# Minibinder variants against an ABC system middle component from Campylobacterales

## Target and site

The target is a three component ABC system middle component from Campylobacterales; the chain modelled here may be one domain of it.

Target sequence: MNDTYNNIGISIVGFLSIIRFFDEIEYSKSLLINPILLHNKTVTYLKSRTTKPKGIEDLITSKIELFFDFNKRYYSFLELSINTIIIAQKMNFITLQNSKIIPIKEQIDKFDFSNESLGTRAINIIQASEKLSVLLKQENTDSLYFTLRIEI

The site is mixed in character. Its greasy patches come from Leu31, Leu78, Ile82, Ile86, Ile87, Leu96 and Ile152, with aromatic rings from Tyr27, Tyr75, Tyr145 and Phe146. Around them sit charged residues: Glu26, Glu79 and Asp142 are acidic, while Lys90 is basic. Ser28 and Ser99 add polar groups.

The binder is a 94-residue helical minibinder.

Starting sequence: MDDIDDDLDDGVGEALDQFVKKVKETDGTDSDDIKLAKRLAKVLVRILMRNLKNSDNSKSFEFTKEFFDDNPDVAVEIFKDLKRIRKRFRRKRR

This is the structural model for those sequences.
Amino acid sequence: MNDTYNNIGISIVGFLSIIRFFDEIEYSKSLLINPILLHNKTVTYLKSRTTKPKGIEDLITSKIELFFDFNKRYYSFLELSINTIIIAQKMNFITLQNSKIIPIKEQIDKFDFSNESLGTRAINIIQASEKLSVLLKQENTDSLYFTLRIEI
Amino acid sequence: MDDIDDDLDDGVGEALDQFVKKVKETDGTDSDDIKLAKRLAKVLVRILMRNLKNSDNSKSFEFTKEFFDDNPDVAVEIFKDLKRIRKRFRRKRR
């Protein structure tokens, strides 16, 4: 069974739901979105009203099982993550300037993130997205990669 | 011989050669940097080949090729970001 078409749609939703909170984002930081947001158990935990992690390290230590072998998960999503950047640019949701991804806010604002017909998985991802955006913003990319144990 | 296959092979090969060339031009490139570049190159090939094999979507290869033609430095910039991150790991572990 090929999940590529379902994965790209969900990946676009996850990507837009995060970058809408940024003025600009490094390519490397954007590659962290899918391995976290496209992991259903992590999204279920993050979207809970009582889940209030202070940072990525706090999130990991509170639910270590969600991040077991995160390095493999990072690389397994790398193709989808890069393809999502390609599609987002062609759909005019982003521009690529100064080695950064620049959200086109007026175009992203046309996307209805409250649309119930997006499906349960997309709705759950959107509900978790603001918490994740805060966690990604408050640390530089180098620290995020180190804390997540990503081997480069 | 299929003209589309010839065009795809030539275009894929040239894009990968340009990426590898730019990686080699990056200061301080070591064997671990080359491994990272090869991993990224494999990802790029998978994106292109998936679009090629999906011939019912007749525009998907052209779409991906146009993206890299318009944004030739994206793969290099991703590589540079990840290389920078690895260098900081090495400083922290000293």
């Amino acid at each position: 069974m090929n999940d590529t078409y379902n994965n790209i749609g969900i990946s676009i939703v996850g990507f837009l739901s995060i970058i809408r909170f940024f003025d600009e984002i490094e390519y490397s930081k954007s590659l962290l979105i899918n391995p976290i947001l496209l992991h259903n158990k992590t999204v279920t935990y993050l979207k809970s009203r009582t889940t209030k992690p202070k940072g990525i390290e706090d999130l990991i230590t509170s639910k270590i099982e969600l991040f077991f072998d995160f390095n493999k998960r990072y690389y397994s999503f790398l193709e989808l993550s890069i393809n999502t950047i390609i599609i987002a640019q062609k759909m005019n949701f982003i521009t690529l300037q100064n080695s950064k991804i620049i959200p086109i806010k007026e175009q992203i604002d046309k996307f209805d993130f409250s649309n119930e017909s997006l499906g349960t998985r997309a709705i759950n991802i959107i509900q978790a997205s603001e918490k994740l955006s805060v966690l990604l913003k408050q640390e530089n990319t180098d620290s995020l990669y180190f804390t997540l144990r990503i081997e480069i | 011989m299929d003209d589309i296959d010839d065009d795809l092979d030539d275009g894929v090969g040239e894009a990968l050669d340009q990426f590898v060339k730019k990686v080699k031009e990056t200061d301080g490139t070591d064997s671990d940097d080359i491994k990272l570049a090869k991993r990224l190159a494999k990802v790029l090939v998978r994106i292109l080949m998936r679009n090629l094999k999906n011939s019912d979507n007749s525009k998907s290869f052209e779409f991906t090729k146009e993206f890299f033609d318009d944004n030739p430095d994206v793969a290099v910039e991703i590589f540079k970001d990840l290389k920078r991150i690895r260098k900081r790991f090495r400083r922290k572990r000293r």

Three of its helices meet the target. On helix 2, Leu36, Val43 and Ile47 make greasy contacts and Arg50 pairs with target Glu79. On helix 3, Phe63, Phe67 and Phe68 cover Ile86 and its neighbours, while Glu66 and Asp70 pair with Lys90. Helix 4 runs past Tyr27, Ser28, Asp142 and Tyr145, with Ile78, Leu82 and Ile85 facing the target.

The structures are computed, and so is every verdict on binding, which rests on a model's scoring of the interface; nothing here is measured.

Each variant below is compared with the running best, meaning the best design found up to that point.

## Asp81Gln/Phe89Gln

The Asp81Gln/Phe89Gln variant binds the target better than the starting design, probably, and becomes the running best. Both positions are on helix 4. Asp81 hydrogen-bonds to Ser28; Gln81 keeps that and also reaches the backbone of Tyr27 and Ser99. Phe89 rests against Tyr145 and Phe146, whereas Gln89 hydrogen-bonds to the backbone of Ile150. A neutral, polar side chain plausibly suits both places, but this variant cannot say which substitution matters more.

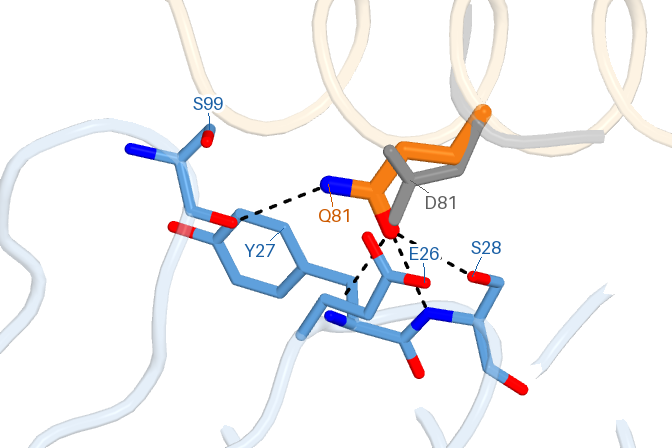
Close-up of Asp81Gln, with the old side chain in gray, the new one in orange and target residues Glu26, Tyr27, Ser28 and Ser99 in blue. Throughout, dashed lines are the polar contacts of just the one model drawn; the text goes by what most predictions agree on, which may be fewer bonds.

## Ile78Thr

When Ile78Thr is applied, contact with the target should weaken, so the running best stays as it is. Ile78, on helix 4, lies against the ring of target Tyr27. Thr78 makes only slight contact with Tyr27 and Leu31. The likely reason is size and polarity: threonine is smaller and less greasy, and offers the ring less to rest on. Glu77 gains a hydrogen bond to Ser99, which does not appear to make up the difference.

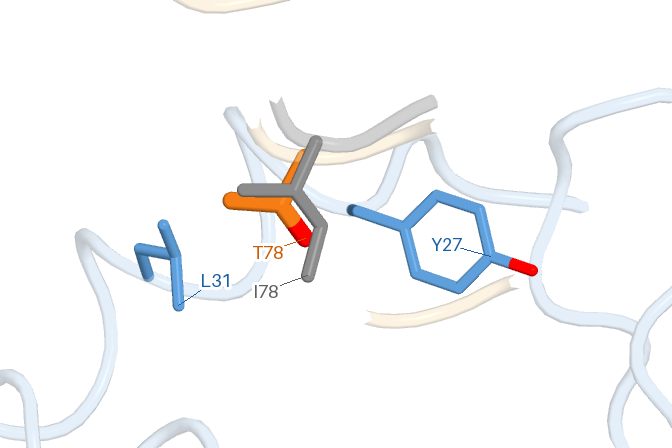
Close-up of Ile78Thr, with target residues Tyr27 and Leu31.

## Gln81Asp

In this model, Gln81Asp appears to leave the binder no better or worse at binding the target, and the running best keeps Gln81. This substitution restores the original residue at 81 while Gln89 stays. Asp81 still hydrogen-bonds to Ser28 and to the backbone of Tyr27 and Ser28, but loses the link to Ser99 and puts a negative charge near target Glu26.

The result also bears on the earlier pair. This variant is the starting design with Phe89Gln alone, and it is predicted to be level with the double variant, so Phe89Gln probably accounts for most of that gain.

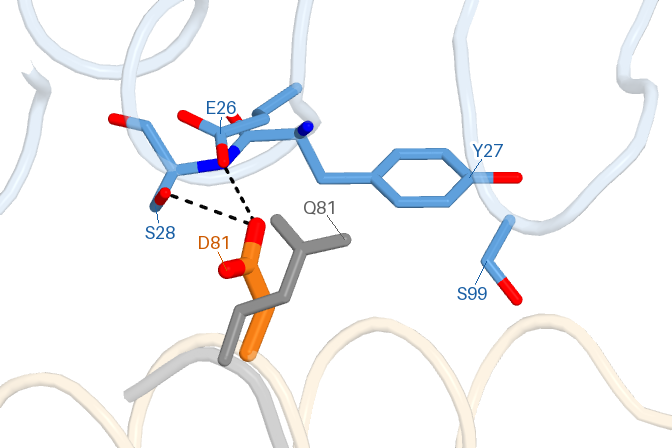
Close-up of Gln81Asp, with target residues Glu26, Tyr27, Ser28 and Ser99.

## Arg88Lys

Annotation for the binder: Arg88Lys makes it bind the target no differently, as far as the prediction can tell, and it is not carried forward. Arg88 lies near the end of helix 4, against target Asp142. Lys88 stays there and forms a salt bridge with it. Both side chains are long and positively charged, which probably explains why the exchange costs little.

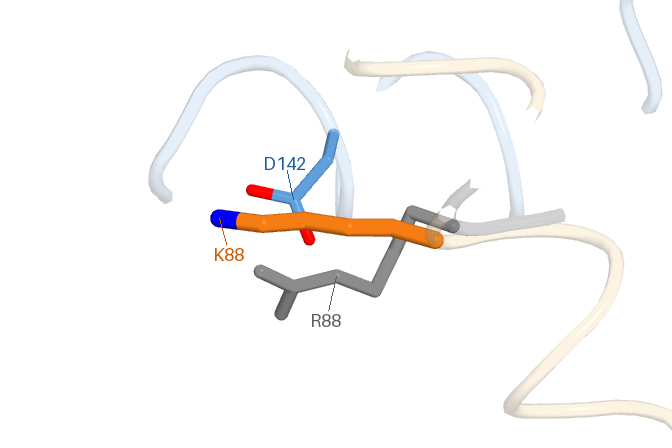
Close-up of Arg88Lys, with target residue Asp142.

## Arg84Thr

The Arg84Thr variant binds the target about as well as the running best, probably, and is set aside. On helix 4, Arg84 forms salt bridges with target Glu26 and Asp142; Thr84 has no steady contact with the target. Losing two charge pairs might be expected to hurt, yet no clear penalty is predicted. Arg88 still lies beside Asp142, so the positive charge at 84 may be partly redundant.

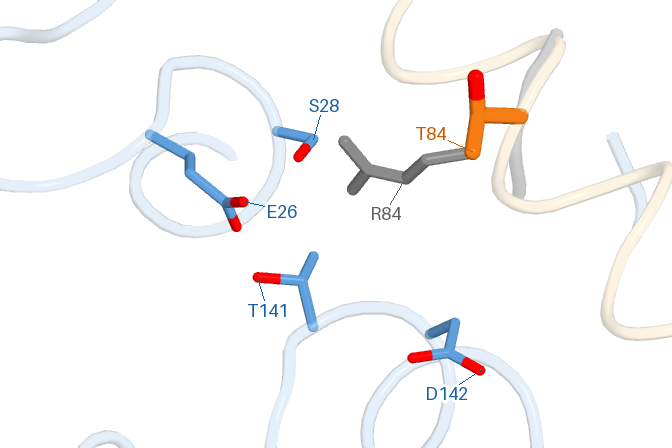
Close-up of Arg84Thr, with target residues Glu26, Ser28, Thr141 and Asp142.

## Leu82Phe

When Leu82Phe is applied, contact with the target should persist at about the same strength, and the running best is unchanged. Leu82, in the middle of helix 4, sits against Tyr145 and Ile152. Phe82 keeps Ile152 but trades Tyr145 for Leu31. One greasy side chain replaces another and still finds greasy partners, which fits the flat result.

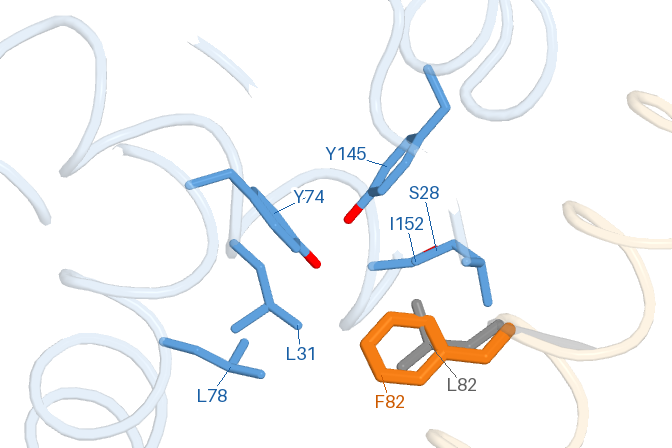
Close-up of Leu82Phe, with target residues Ser28, Leu31, Tyr74, Leu78, Tyr145 and Ile152.

## Leu36Pro/Arg50Lys

In this model, Leu36Pro/Arg50Lys appears to leave the binder much worse at binding the target, and the running best stands. Both positions are on helix 2, where Leu36 touches Ile152 and Arg50 pairs with Glu79. The model cannot place this variant reliably, so its new contacts cannot be read. Proline commonly disrupts helices, which makes Leu36Pro a reasonable suspect, while Arg50Lys preserves the positive charge. The two are not tested apart here.

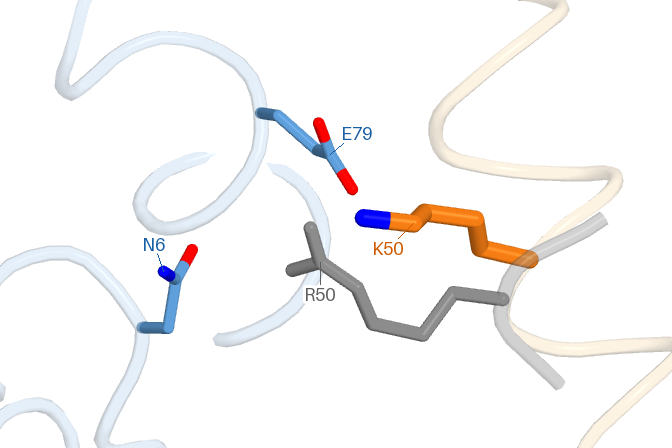
Close-up of Arg50Lys, the variant laid onto the earlier design's pose, with target residues Asn6 and Glu79.

## Arg86Asp/Arg93Phe

Annotation for the binder: Arg86Asp/Arg93Phe makes it bind the target worse, by prediction, and the pair is dropped. Arg86, on helix 4, touches Ile152, and Asp86 still does. Residue 93, near the end of the same helix, has no steady target contact either before or after. The contacts therefore do not explain the loss. The pair removes two positive charges and adds a negative one, which may matter near an acidic target surface, but the two effects cannot be separated.

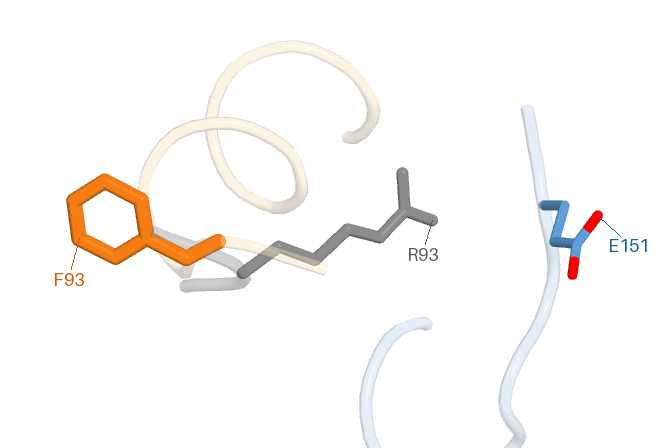
Close-up of Arg93Phe, with target residue Glu151.

## Arg50Tyr

The Arg50Tyr variant binds the target about equally, probably, and the running best keeps Arg50. The arginine's salt bridge with Glu79 disappears, and Tyr50 makes only slight contact with Asn83. This charge pair on helix 2 therefore seems to contribute little to the predicted binding.

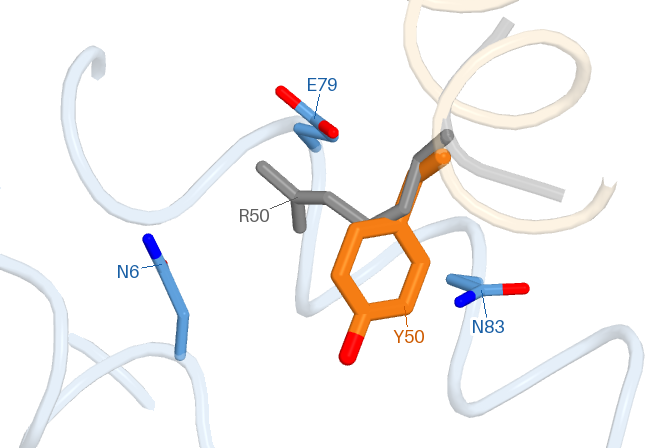
Close-up of Arg50Tyr, with target residues Asn6, Glu79 and Asn83.

## Ile47Leu/Arg88His

When Ile47Leu/Arg88His is applied, contact with the target should hold about steady, and neither substitution is kept. Ile47, on helix 2, touches Glu79, Ile82, Asn83 and Ile86; Leu47 keeps only Glu79 and Asn83. On helix 4, His88 still lies against Asp142, as Arg88 does. Leucine is as greasy as isoleucine, and histidine stays polar, so both changes are mild. Since they are made together, a small gain from one could hide a small loss from the other.

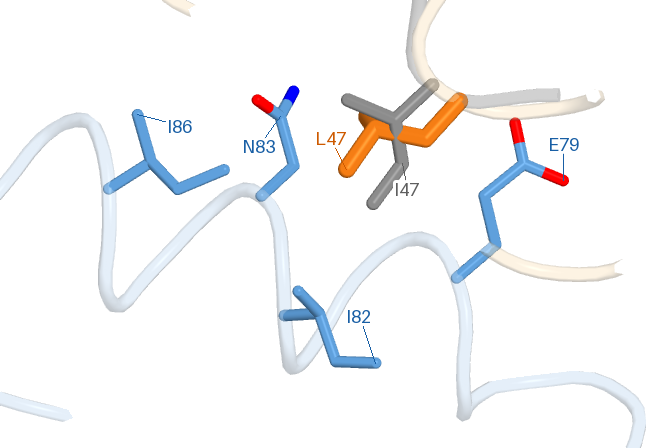
Close-up of Ile47Leu, with target residues Glu79, Ile82, Asn83 and Ile86.

## Phe67Leu

In this model, Phe67Leu appears to leave the binder no better or worse at binding the target, and Phe67 remains in the running best. Phe67, on helix 3, spans Ile86, Gln89 and Leu96. The smaller Leu67 holds only Ile86, and nearby Asn71 also loses Leu96. Ile85 gains contact with Ile152, which may offset part of this.

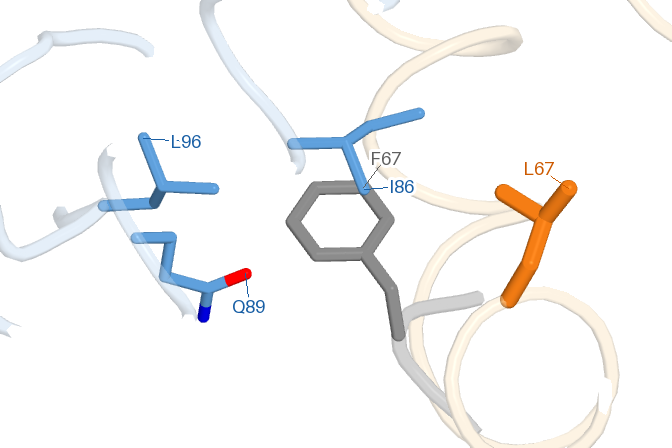
Close-up of Phe67Leu, with target residues Ile86, Gln89 and Leu96.

## Ala75Phe

Annotation for the binder: Ala75Phe makes it bind the target better, by prediction, and it joins the running best. Ala75, near the start of helix 4, has no steady target contact. Phe75 is large enough to reach target Ile82 and rest against it. The added greasy contact is the likeliest reason for the gain. Glu77 also hydrogen-bonds to Ser99 here, while Gln81 gives up its packing against Glu26 and Ser28.

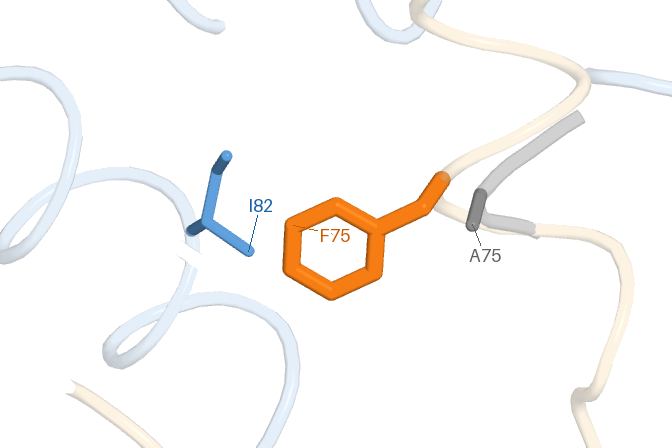
Close-up of Ala75Phe, with target residue Ile82.

## Leu82Asp

The Leu82Asp variant binds the target much worse, probably, and the running best is unchanged. Leu82 lies against Tyr145 and Ile152, and with Asp82 the model no longer settles on a dependable pose. A negative charge is a poor replacement for a greasy side chain among such neighbours, which probably explains the size of the drop.

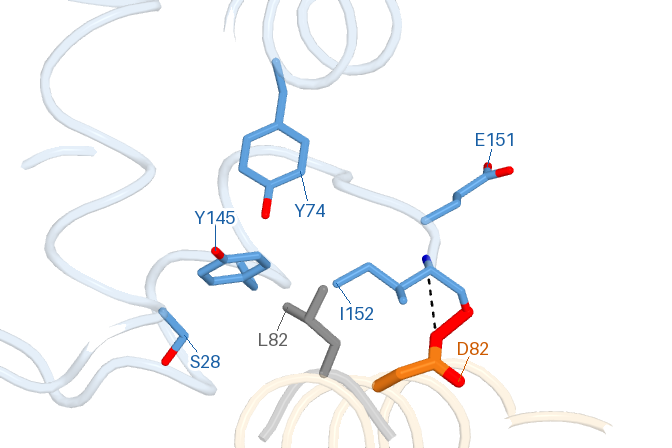
Close-up of Leu82Asp, with target residues Ser28, Tyr74, Tyr145, Glu151 and Ile152.

## Gly28Ala

When Gly28Ala is applied, contact with the target should strengthen, and the substitution is carried forward. Yet residue 28 sits in a loop of the binder and touches nothing on the target, before or after. The contacts do not explain the gain. Alanine leaves a chain less flexible than glycine does, so a steadier binder is one possible reason.

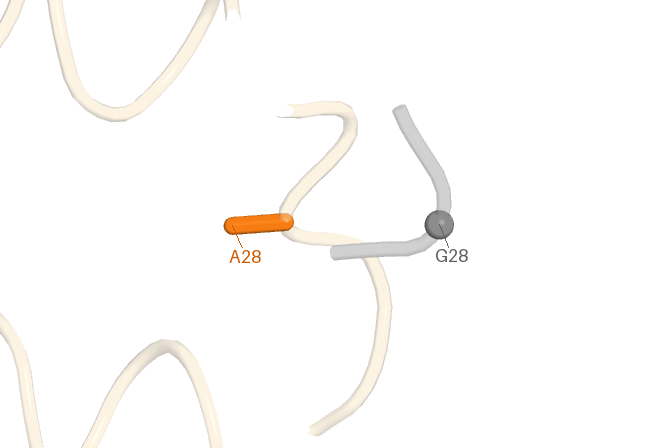
Close-up of Gly28Ala, the old binder laid onto the new pose, with no target residue close enough to be drawn.

## Glu77Asp

In this model, Glu77Asp appears to leave the binder no better or worse at binding the target, and Glu77 is retained. On helix 4, Glu77 lies against Tyr27 and Ser99 and hydrogen-bonds to Ser99. Asp77 does all of this too. The charge is the same and the side chain only slightly shorter, in keeping with the flat outcome.

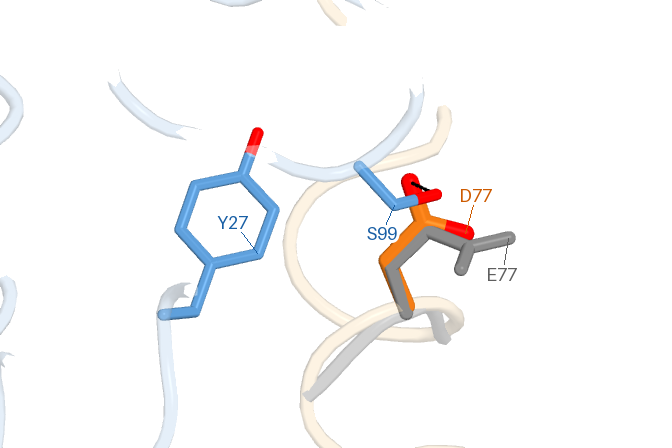
Close-up of Glu77Asp, with target residues Tyr27 and Ser99.

## Phe67Met

Annotation for the binder: Phe67Met makes it bind the target much worse, by prediction, and the running best keeps Phe67. Met67 holds Ile86 but loses Gln89 and Leu96. Phe68 also loses Ile86, and Arg39 its hydrogen bond to Tyr75. Leu67 gives up the same direct contacts without a clear penalty, so those losses alone do not explain this result. The wider disturbance may contribute.

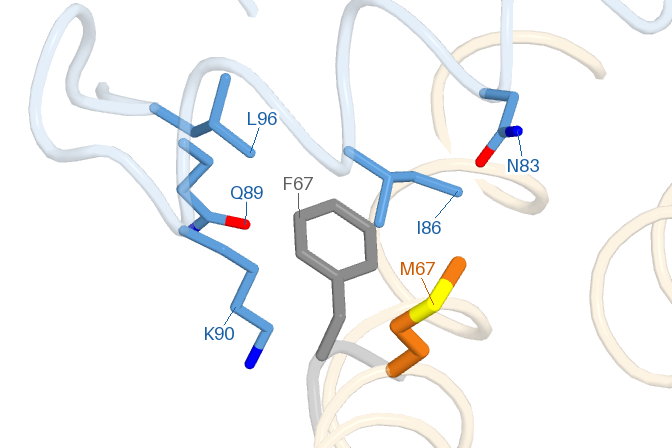
Close-up of Phe67Met, with target residues Asn83, Ile86, Gln89, Lys90 and Leu96.

## Arg50His

The Arg50His variant binds the target about equally, probably, and is not adopted. His50 has no steady target contact, so the salt bridge with Glu79 is lost again. As with Arg50Tyr, the prediction barely registers its absence.

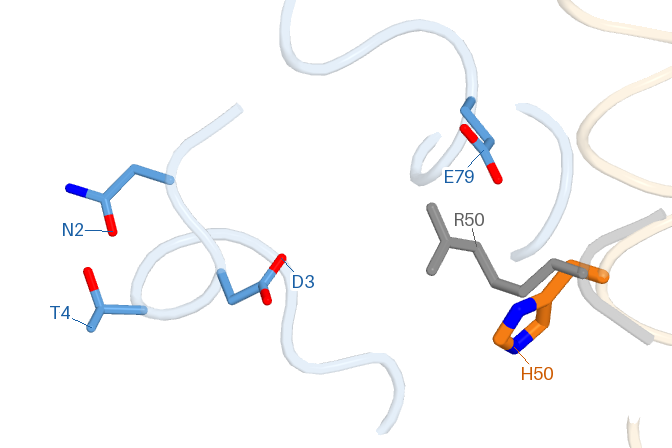
Close-up of Arg50His, with target residues Asn2, Asp3, Thr4 and Glu79.

## Ile85Glu

When Ile85Glu is applied, contact with the target should weaken, and the running best stays as it is. Ile85, on helix 4, rests against Asp142 and Tyr145. Glu85 gains hydrogen bonds to Ser28 and to the backbone of Asp142, but its negative charge lies close to target Glu26 and Asp142. Arg84 and Arg88 also lose their salt bridges with Asp142. Like charges meeting here probably outweigh the new hydrogen bonds.

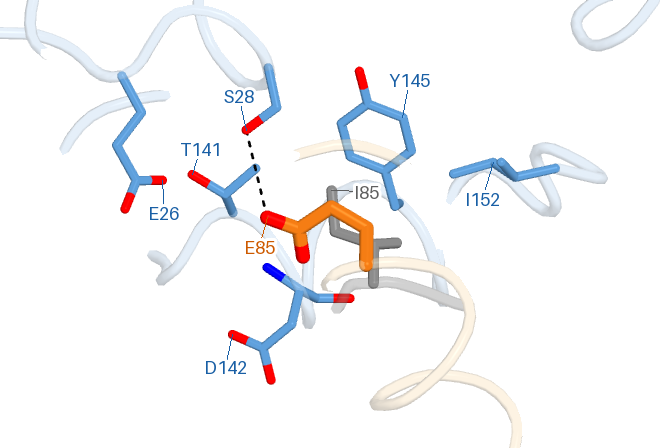
Close-up of Ile85Glu, with target residues Glu26, Ser28, Thr141, Asp142, Tyr145 and Ile152.

## The final design

The best design overall carries Gly28Ala, Ala75Phe, Asp81Gln and Phe89Gln, and is predicted to bind much better than the starting design.

Final sequence: MDDIDDDLDDGVGEALDQFVKKVKETDATDSDDIKLAKRLAKVLVRILMRNLKNSDNSKSFEFTKEFFDDNPDVFVEIFKQLKRIRKRQRRKRR

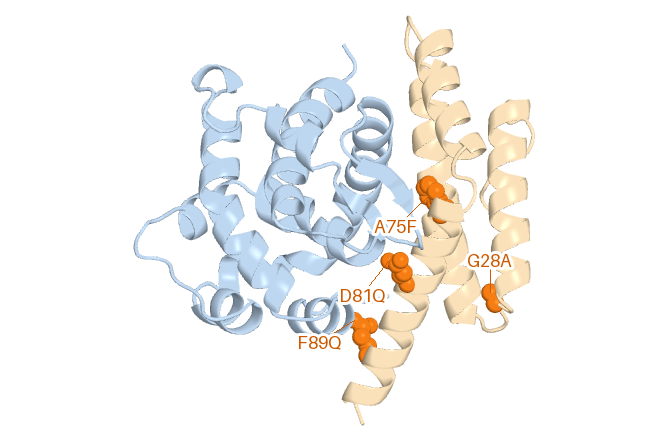
The whole final complex, with the target in pale blue, the binder in pale orange and the side chains that differ from the start as orange spheres.

## What this target wants from a binder

The predictions favor a greasy stripe along helix 4. Position 78 wants a side chain like isoleucine against Tyr27, and 82 accepts leucine or phenylalanine but not aspartate. Position 85 favors isoleucine over glutamate, and phenylalanine at 75 adds useful contact with Ile82. On helix 3, phenylalanine is the safest choice at 67: leucine is tolerated, while methionine is predicted to be much worse for reasons the contacts leave open.

Polar side chains fit between these greasy positions. Glutamine at 89 is favored over phenylalanine, glutamine and aspartate perform alike at 81, and either acid serves at 77. Near Asp142, arginine or lysine suits 88; histidine is seen there only alongside Ile47Leu. The salt bridges from Arg84 and Arg50 look dispensable one at a time, which says nothing about removing both.

The main thing to avoid is negative charge at 82 or 85. Proline at 36 is best avoided too, though it is tested only alongside Arg50Lys, and the loss from Arg86Asp/Arg93Phe cannot be assigned to either residue. Finally, Gly28Ala is a reminder that positions away from the interface can matter to the prediction as well.